The starting design is a 113-residue nanobody modelled against an Immunity protein 63 domain-containing protein from Acinetobacter.

Target sequence: MANSLELESLVNKLISTYLLKGIQPDDLATALFEEEYEEFIITKNRTTDVLVVKLSFFEINDEDISTLHKFRYTYEMSTKTLIKIEQSIGAGKFKIQWDRSIVIQELMSSIGNLISPEDFKKMYLDNLPKDVSSKLYLVA

Starting nanobody: QVQLQESGGGLVQPGGSLRLSCAASGTDFVIYGMGWYRQAPGKERELVASITGLGDTDYAESVEGRFTISRDNVKNTLYLQMNSLKPEDTAMYYCRDLELRSWGQGTQVTVSS

Predicted complex (target, then binder):
Amino acid sequence: MANSLELESLVNKLISTYLLKGIQPDDLATALFEEEYEEFIITKNRTTDVLVVKLSFFEINDEDISTLHKFRYTYEMSTKTLIKIEQSIGAGKFKIQWDRSIVIQELMSSIGNLISPEDFKKMYLDNLPKDVSSKLYLVA
Amino acid sequence: QVQLQESGGGLVQPGGSLRLSCAASGTDFVIYGMGWYRQAPGKERELVASITGLGDTDYAESVEGRFTISRDNVKNTLYLQMNSLKPEDTAMYYCRDLELRSWGQGTQVTVSS
């Protein structure tokens, strides 16, 4: 009973993560007029189906200490879906702020702790609309 | 556009505990990095703790081991659990969305004997 509610919550989060598009390049570009970006660069690679937005800006605190922040947003172009967000601060290396695959992997692991793959397929994948369940099979 | 509202501040004795909350409204809270900052009177605003969209945390040395940042992605809420509070922790505490660079209004924490 408690595990059933937790399982349903985890499955709903998994589906939502598959459907989540994330912040879009045009939303980021809206800030161009209200932010002093040092760089804003869009790169497409049609062979890999990837679009990357790189942007940077200085963060200045009340004491006039400034630090360069760099952000890198990676998208799957065909689906317009955000794959990951990375950030570098100052001279630091890029660190992952968010990654769709990592979130999905962690959710699948948590689901696996509550239900066998066989029961999961029977209860959820076979009873979902075909287009949603086929996306879930690719992960399982 | 995200809006942030802090709560949970108050007056507490040294050694006490408080839990700050930051309610976020807007889309896609689960994606964004979040942070807690503080500003004591006459001092610079400083980063206290941060958490990524994946849940990785980082802390200022002055609070490490005493403060814990966490997030609830269902409720779109950021938390700061503050234990073993010291008078030096007295400040206005702010939450922040690190990607959109938004600030909350702040909540006052006062630690006095």
């Amino acid at each position: 009973m408690a595990n059933s509610l937790e399982l349903e919550s985890l499955v709903n989060k998994l589906i939502s993560t598959y459907l989540l598009k994330g912040i879009q390049p045009d939303d980021l570009a809206t800030a161009l007029f209200e932010e002093e970006y040092e760089e804003f660069i869009i790169t497409k690679n049609r062979t890999t189906d990837v679009l990357v937005v790189k942007l940077s800006f200085f963060e200045i605190n009340d004491e006039d200490i400034s630090t360069l922040h760099k952000f890198r947003y990676t998208y799957e172009m065909s689906t317009k879906t955000l794959i990951k967000i990375e950030q570098s601060i100052g001279a630091g290396k890029f660190k992952i702020q968010w990654d769709r695959s990592i979130v999905i992997q962690e959710l699948m692991s948590s689901i696996g702790n509550l239900i066998s793959p066989e029961d999961f397929k029977k209860m959820y994948l076979d009873n979902l609309p075909k287009d949603v369940s086929s996306k879930l099979y690719l992960v399982a | 556009q995200v809006q942030l509202q802090e709560s949970g501040g108050g007056l507490v004795q040294p050694g006490g505990s408080l839990r700050l909350s930051c309610a976020a409204s807007g889309t896609d809270f689960v994606i964004y990095g979040m942070g807690w900052y503080r500003q004591a009177p006459g001092k610079e605003r400083e980063l206290v703790a941060s958490i990524t969209g994946l849940g990785d945390t980082d802390y200022a040395e002055s609070v490490e081991g005493r403060f814990t940042i966490s997030r609830d992605n269902v409720k779109n809420t950021l938390y700061l659990q503050m234990n073993s509070l010291k008078p030096e922790d007295t400040a206005m505490y702010y939450c922040r969305d690190l990607e959109l660079r938004s600030w909350g209004q702040g909540t006052q924490v006062t630690v006095s004997s």

Residues are numbered sequentially along each chain, not by an antibody scheme. All structures and binding outcomes here are computed, and none has been tested by experiment.

The nanobody engages the target with all three CDR loops. In CDR1, I31 rests against a hydrophobic patch formed by target L20, L82, I85 and W98. CDR2 meets a target strand: T52 lies against Q97, the backbones of G53 and L54 hydrogen-bond to that residue's backbone, and L54 touches target I96, W98 and I102. In CDR3, E99 contacts target F71, R96 forms a salt bridge with target E59, and R101 pairs with target E35 and E59 while lying against F57. Each variant is made from the best design so far, the template, and compared with it.

With R96→M in CDR3, predicted affinity decreases. Methionine is long and flexible like arginine but cannot form the salt bridge with target E59, and the variant has no reliably modelled binding mode. The positive charge probably helps locate the loop on this acidic surface.

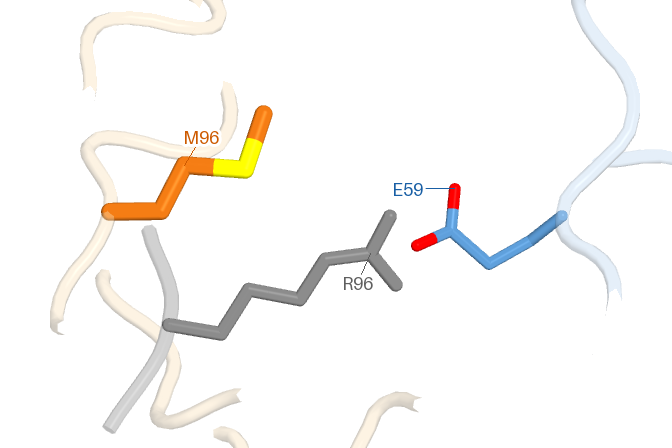
R96→M near target E59, with the old side chain in gray, the new one in orange and target residues in blue. Throughout, dashed lines are the polar contacts of just the one model drawn; the text counts only contacts that most of the models share.

The CDR1 double change Y32→T/G33→S comes out far ahead in the prediction and becomes the template. Before and after, position 32 only grazes target I23 and position 33 only grazes target Q97. The differences lie elsewhere: binder T52 gains a hydrogen bond to the Q97 backbone, and framework residues Y37 and E46 reach target E59 and D62, while binder I31 and E99 lose target I85 and F71, respectively. This suggests that the nanobody settles differently on the site, but the gain cannot be assigned to either change alone.

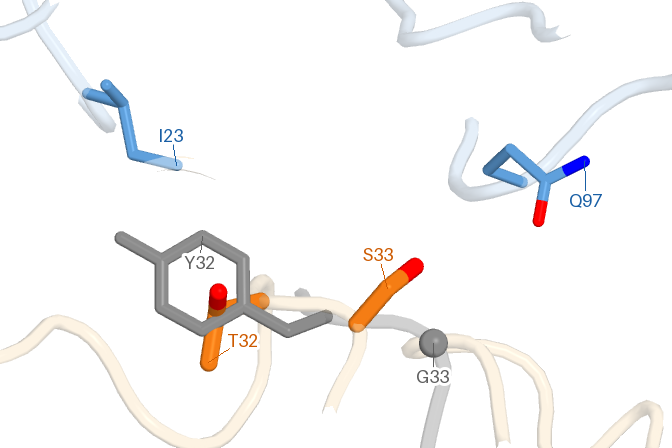
Y32→T/G33→S with target I23 and Q97.

I31→V in CDR1 is predicted to be advantageous and is carried forward. Isoleucine touches target L20 and W98 in the template; valine keeps both and adds I23 and L82. Binder L100 also meets target L28, although the framework Y37 contact is lost. Being one carbon shorter, valine may sit more snugly in the hydrophobic patch.

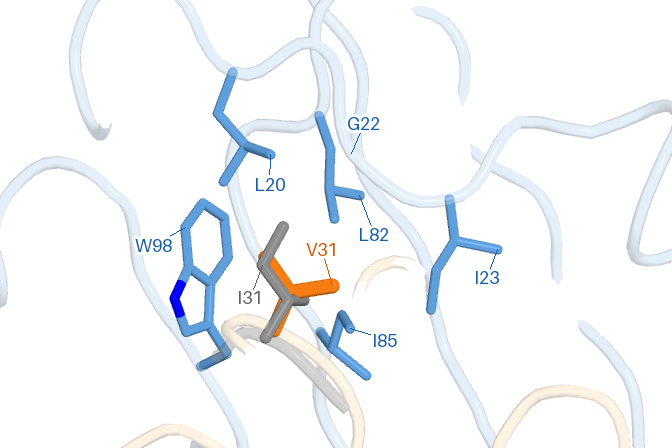
I31→V among target L20, I23, L82, I85 and W98.

Predicted affinity increases with E99→Q in CDR3, which joins the template. Glutamate lies against target I23 and I85 and hydrogen-bonds to Y73. Glutamine does the same and also touches F71, while binder L54 loses its backbone hydrogen bond to target Q97. A neutral amide is probably easier to bury among these nonpolar side chains than a carboxylate, and it still offers Y73 a polar partner.

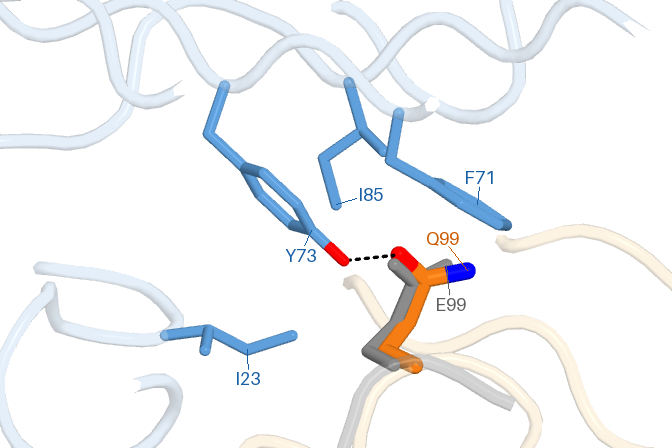
E99→Q with target I23, F71, Y73 and I85.

At the same position, Q99→V is expected to give a much weaker binder. Valine touches target I23 and Y73 but cannot hydrogen-bond through its side chain and no longer reaches F71 or I85. Neighbouring CDR3 contacts also slip, and framework E44 comes close to the similarly charged target D64. The site appears to need length and a polar tip, which hydrophobicity does not replace.

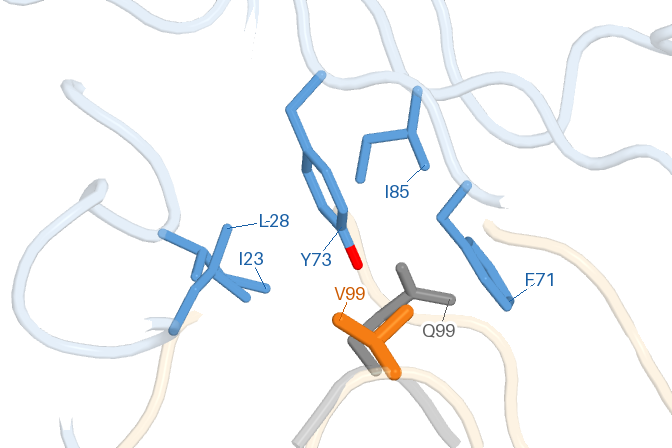
Q99→V with target I23, F71, Y73 and I85.

The CDR3 charge reversal R101→E is predicted to be severely damaging. Arginine bridges target E35 and E59 and lies against F57, whereas with glutamate the complex cannot be modelled with confidence. Repulsion from the two target carboxylates is the likely cause.

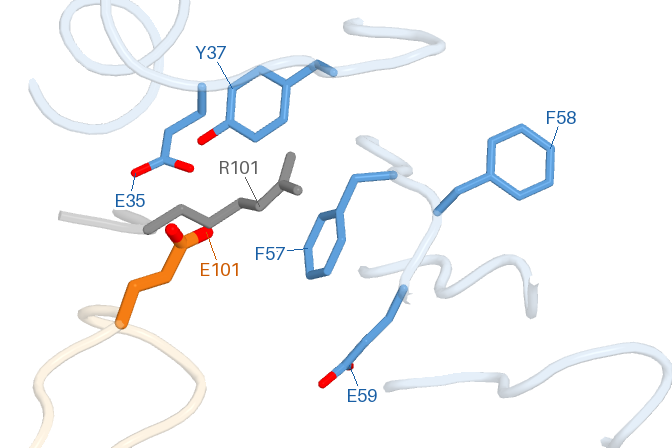
R101→E near target E35, F57 and E59.

T52→L in CDR2 falls far behind in the prediction. Both side chains contact target Q97; elsewhere, binder L54 regains its backbone hydrogen bond and binder Q99 loses target F71. These shifts do not readily explain so large a drop, though a bulkier residue without a hydroxyl may suit the polar strand edge poorly.

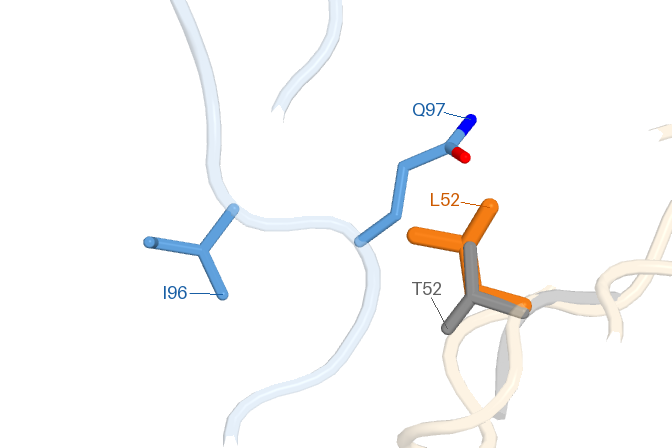
T52→L beside target I96 and Q97.

For S33→Y in CDR1, predicted affinity decreases sharply. Serine makes only marginal contact with target Q97, while tyrosine lies against F71, Q87 and Q97, and nearby binder residues gain contacts with target L20 and I96. However, binder V31 and Q99 both lose target I23, and the hydrogen bond from Q99 to target Y73 disappears. The rigid ring seems to make its contacts by displacing more valuable ones.

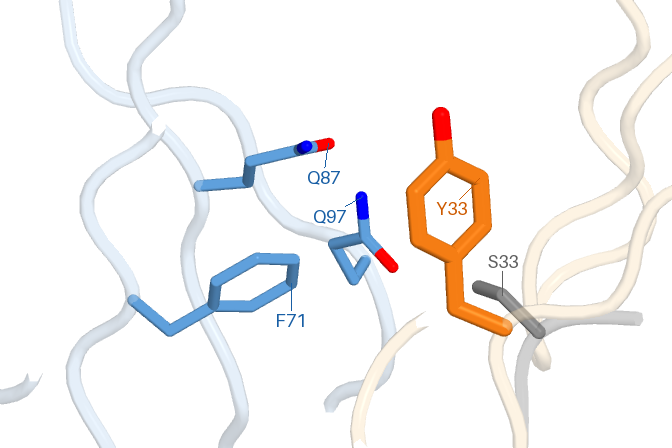
S33→Y with target F71, Q87 and Q97.

L98→V in CDR3 is predicted to be tolerated, without a gain that would alter the template. Either residue just brushes target F71, consistent with a peripheral role. Binder R101 loses its salt bridge to target E59, so that particular pairing appears dispensable here.

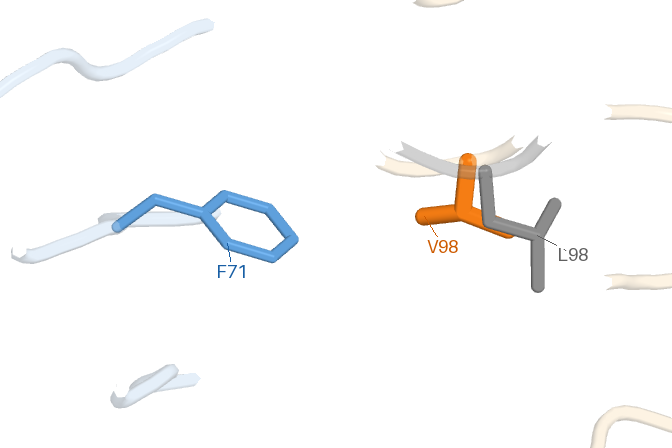
L98→V beside target F71.

T52→S leaves predicted affinity essentially unchanged, and the template keeps threonine. Serine maintains the contact with target Q97 and hydrogen-bonds to its backbone, as binder L54 again does. The added bonds bring no net benefit, but the comparison with leucine supports a preference for a small hydroxyl side chain.

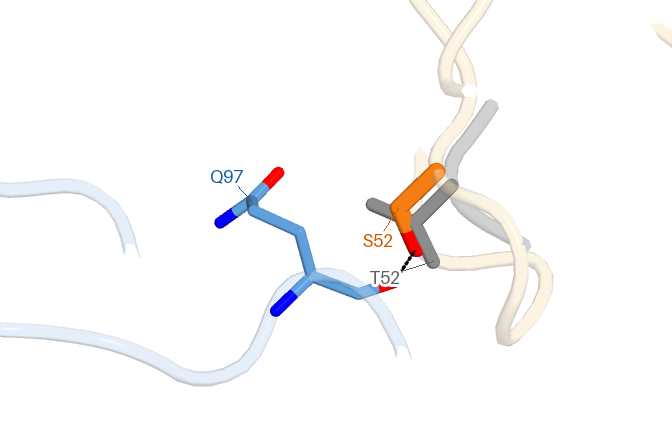
T52→S beside target Q97.

The V31→F variant is expected to be a far weaker binder. Phenylalanine retains valine's contacts with target L20, I23 and W98 and adds G22, which binder D28 no longer touches. The contacts differ little, but the order of valine, then isoleucine, then phenylalanine suggests that the patch has limited room.

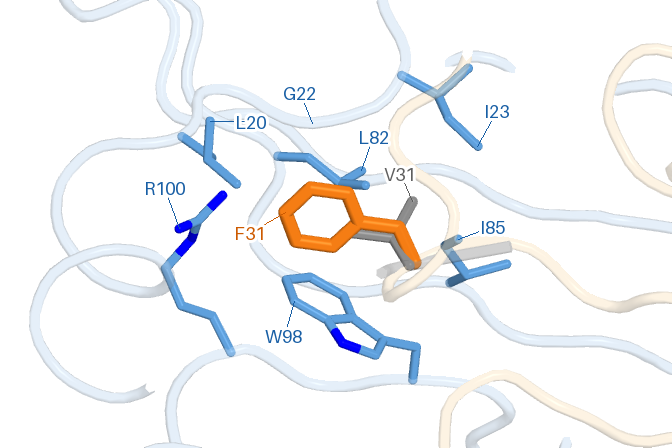
V31→F among target L20, G22, I23 and W98.

Together, T52→I/G53→T in CDR2 are predicted to be highly damaging. Isoleucine still touches target Q97. Threonine at 53 meets target W98, but the backbone hydrogen bond that glycine makes to Q97 is gone, as is the contact between binder L54 and Q97. The loop may need glycine's flexibility to pair with the strand, although the change at 52 could equally be responsible.

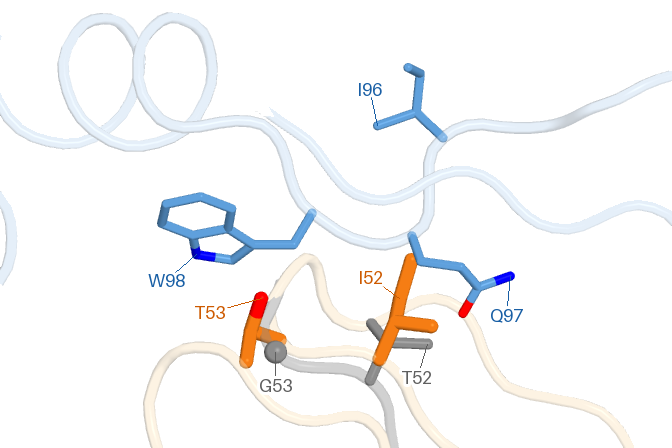
T52→I/G53→T along target I96, Q97 and W98.

S33→R comes out level in the prediction and is not carried forward. Where serine scarcely reaches the target, arginine hydrogen-bonds to Q87 and Q97, while binder Q99 loses target F71. Size alone therefore does not explain the tyrosine result; a flexible polar chain can apparently fit without breaking the interactions with target I23 and Y73.

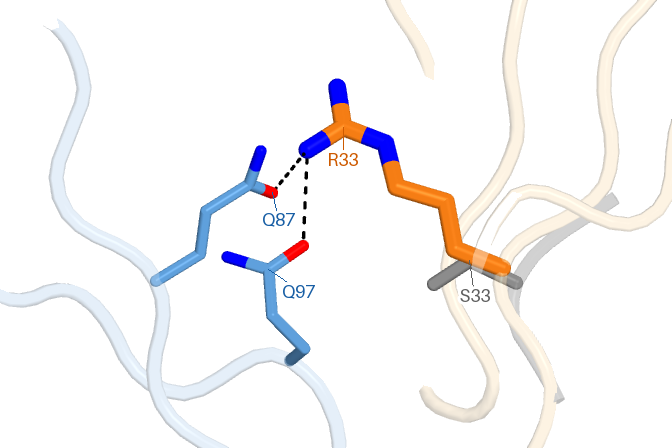
S33→R with target Q87 and Q97.

With R101→W, the nanobody is expected to bind more weakly. Tryptophan keeps contact with target E35 and F57, adds A31 and Y37, and hydrogen-bonds to the latter, but both salt bridges are lost. The broader contact seems to compensate only partly for the missing positive charge.

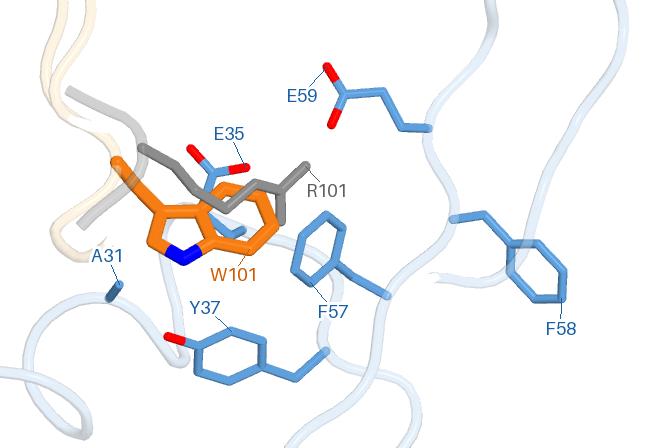
R101→W with target A31, E35, Y37, F57 and E59.

L100→I in CDR3 is predicted to be neutral, and leucine stays. Both isomers lie against target D27, so the position of the branch appears to matter little.

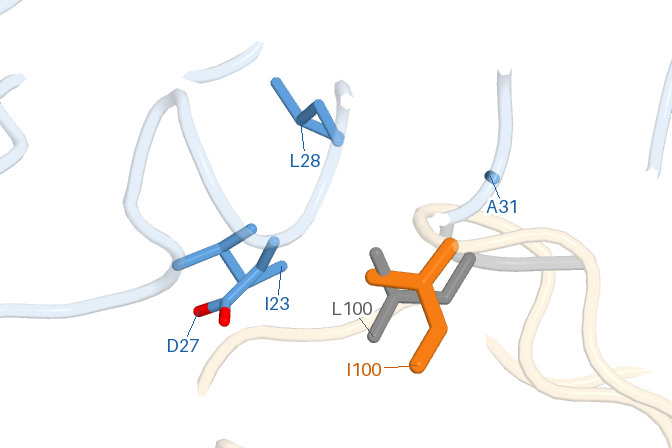
L100→I near target D27 and L28.

The best design overall carries I31→V/Y32→T/G33→S/E99→Q. It comes out far ahead of the starting nanobody in the prediction, and its interface is modelled with confidence.

Final nanobody: QVQLQESGGGLVQPGGSLRLSCAASGTDFVVTSMGWYRQAPGKERELVASITGLGDTDYAESVEGRFTISRDNVKNTLYLQMNSLKPEDTAMYYCRDLQLRSWGQGTQVTVSS

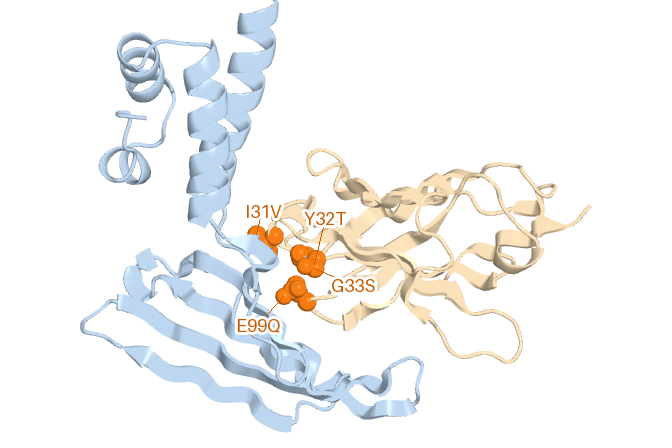
The final complex, with the target in pale blue, the nanobody in pale orange and side chains that differ from the start as orange spheres.

Against this target, the predictions favor a binder with arginines at 96 and 101 facing the acidic E35/E59 surface. They favor a compact hydrophobic residue at 31, with valine the best tried, against target L20, I23 and W98, and a neutral glutamine at 99 that lies among target I23, F71 and I85 and hydrogen-bonds to Y73. Along the target's Q97 strand, the preferred CDR2 has threonine or serine at 52 and retains G53, with L54 covering target W98 and I102. Threonine 32 and serine 33 are favored as a pair, while binder positions 98 and 100 accept the conservative changes tried. The predictions argue against removing or reversing either arginine's charge, aromatic rings at 31 or 33, a larger nonpolar residue at 52 and a short nonpolar one at 99, even where such changes add contacts.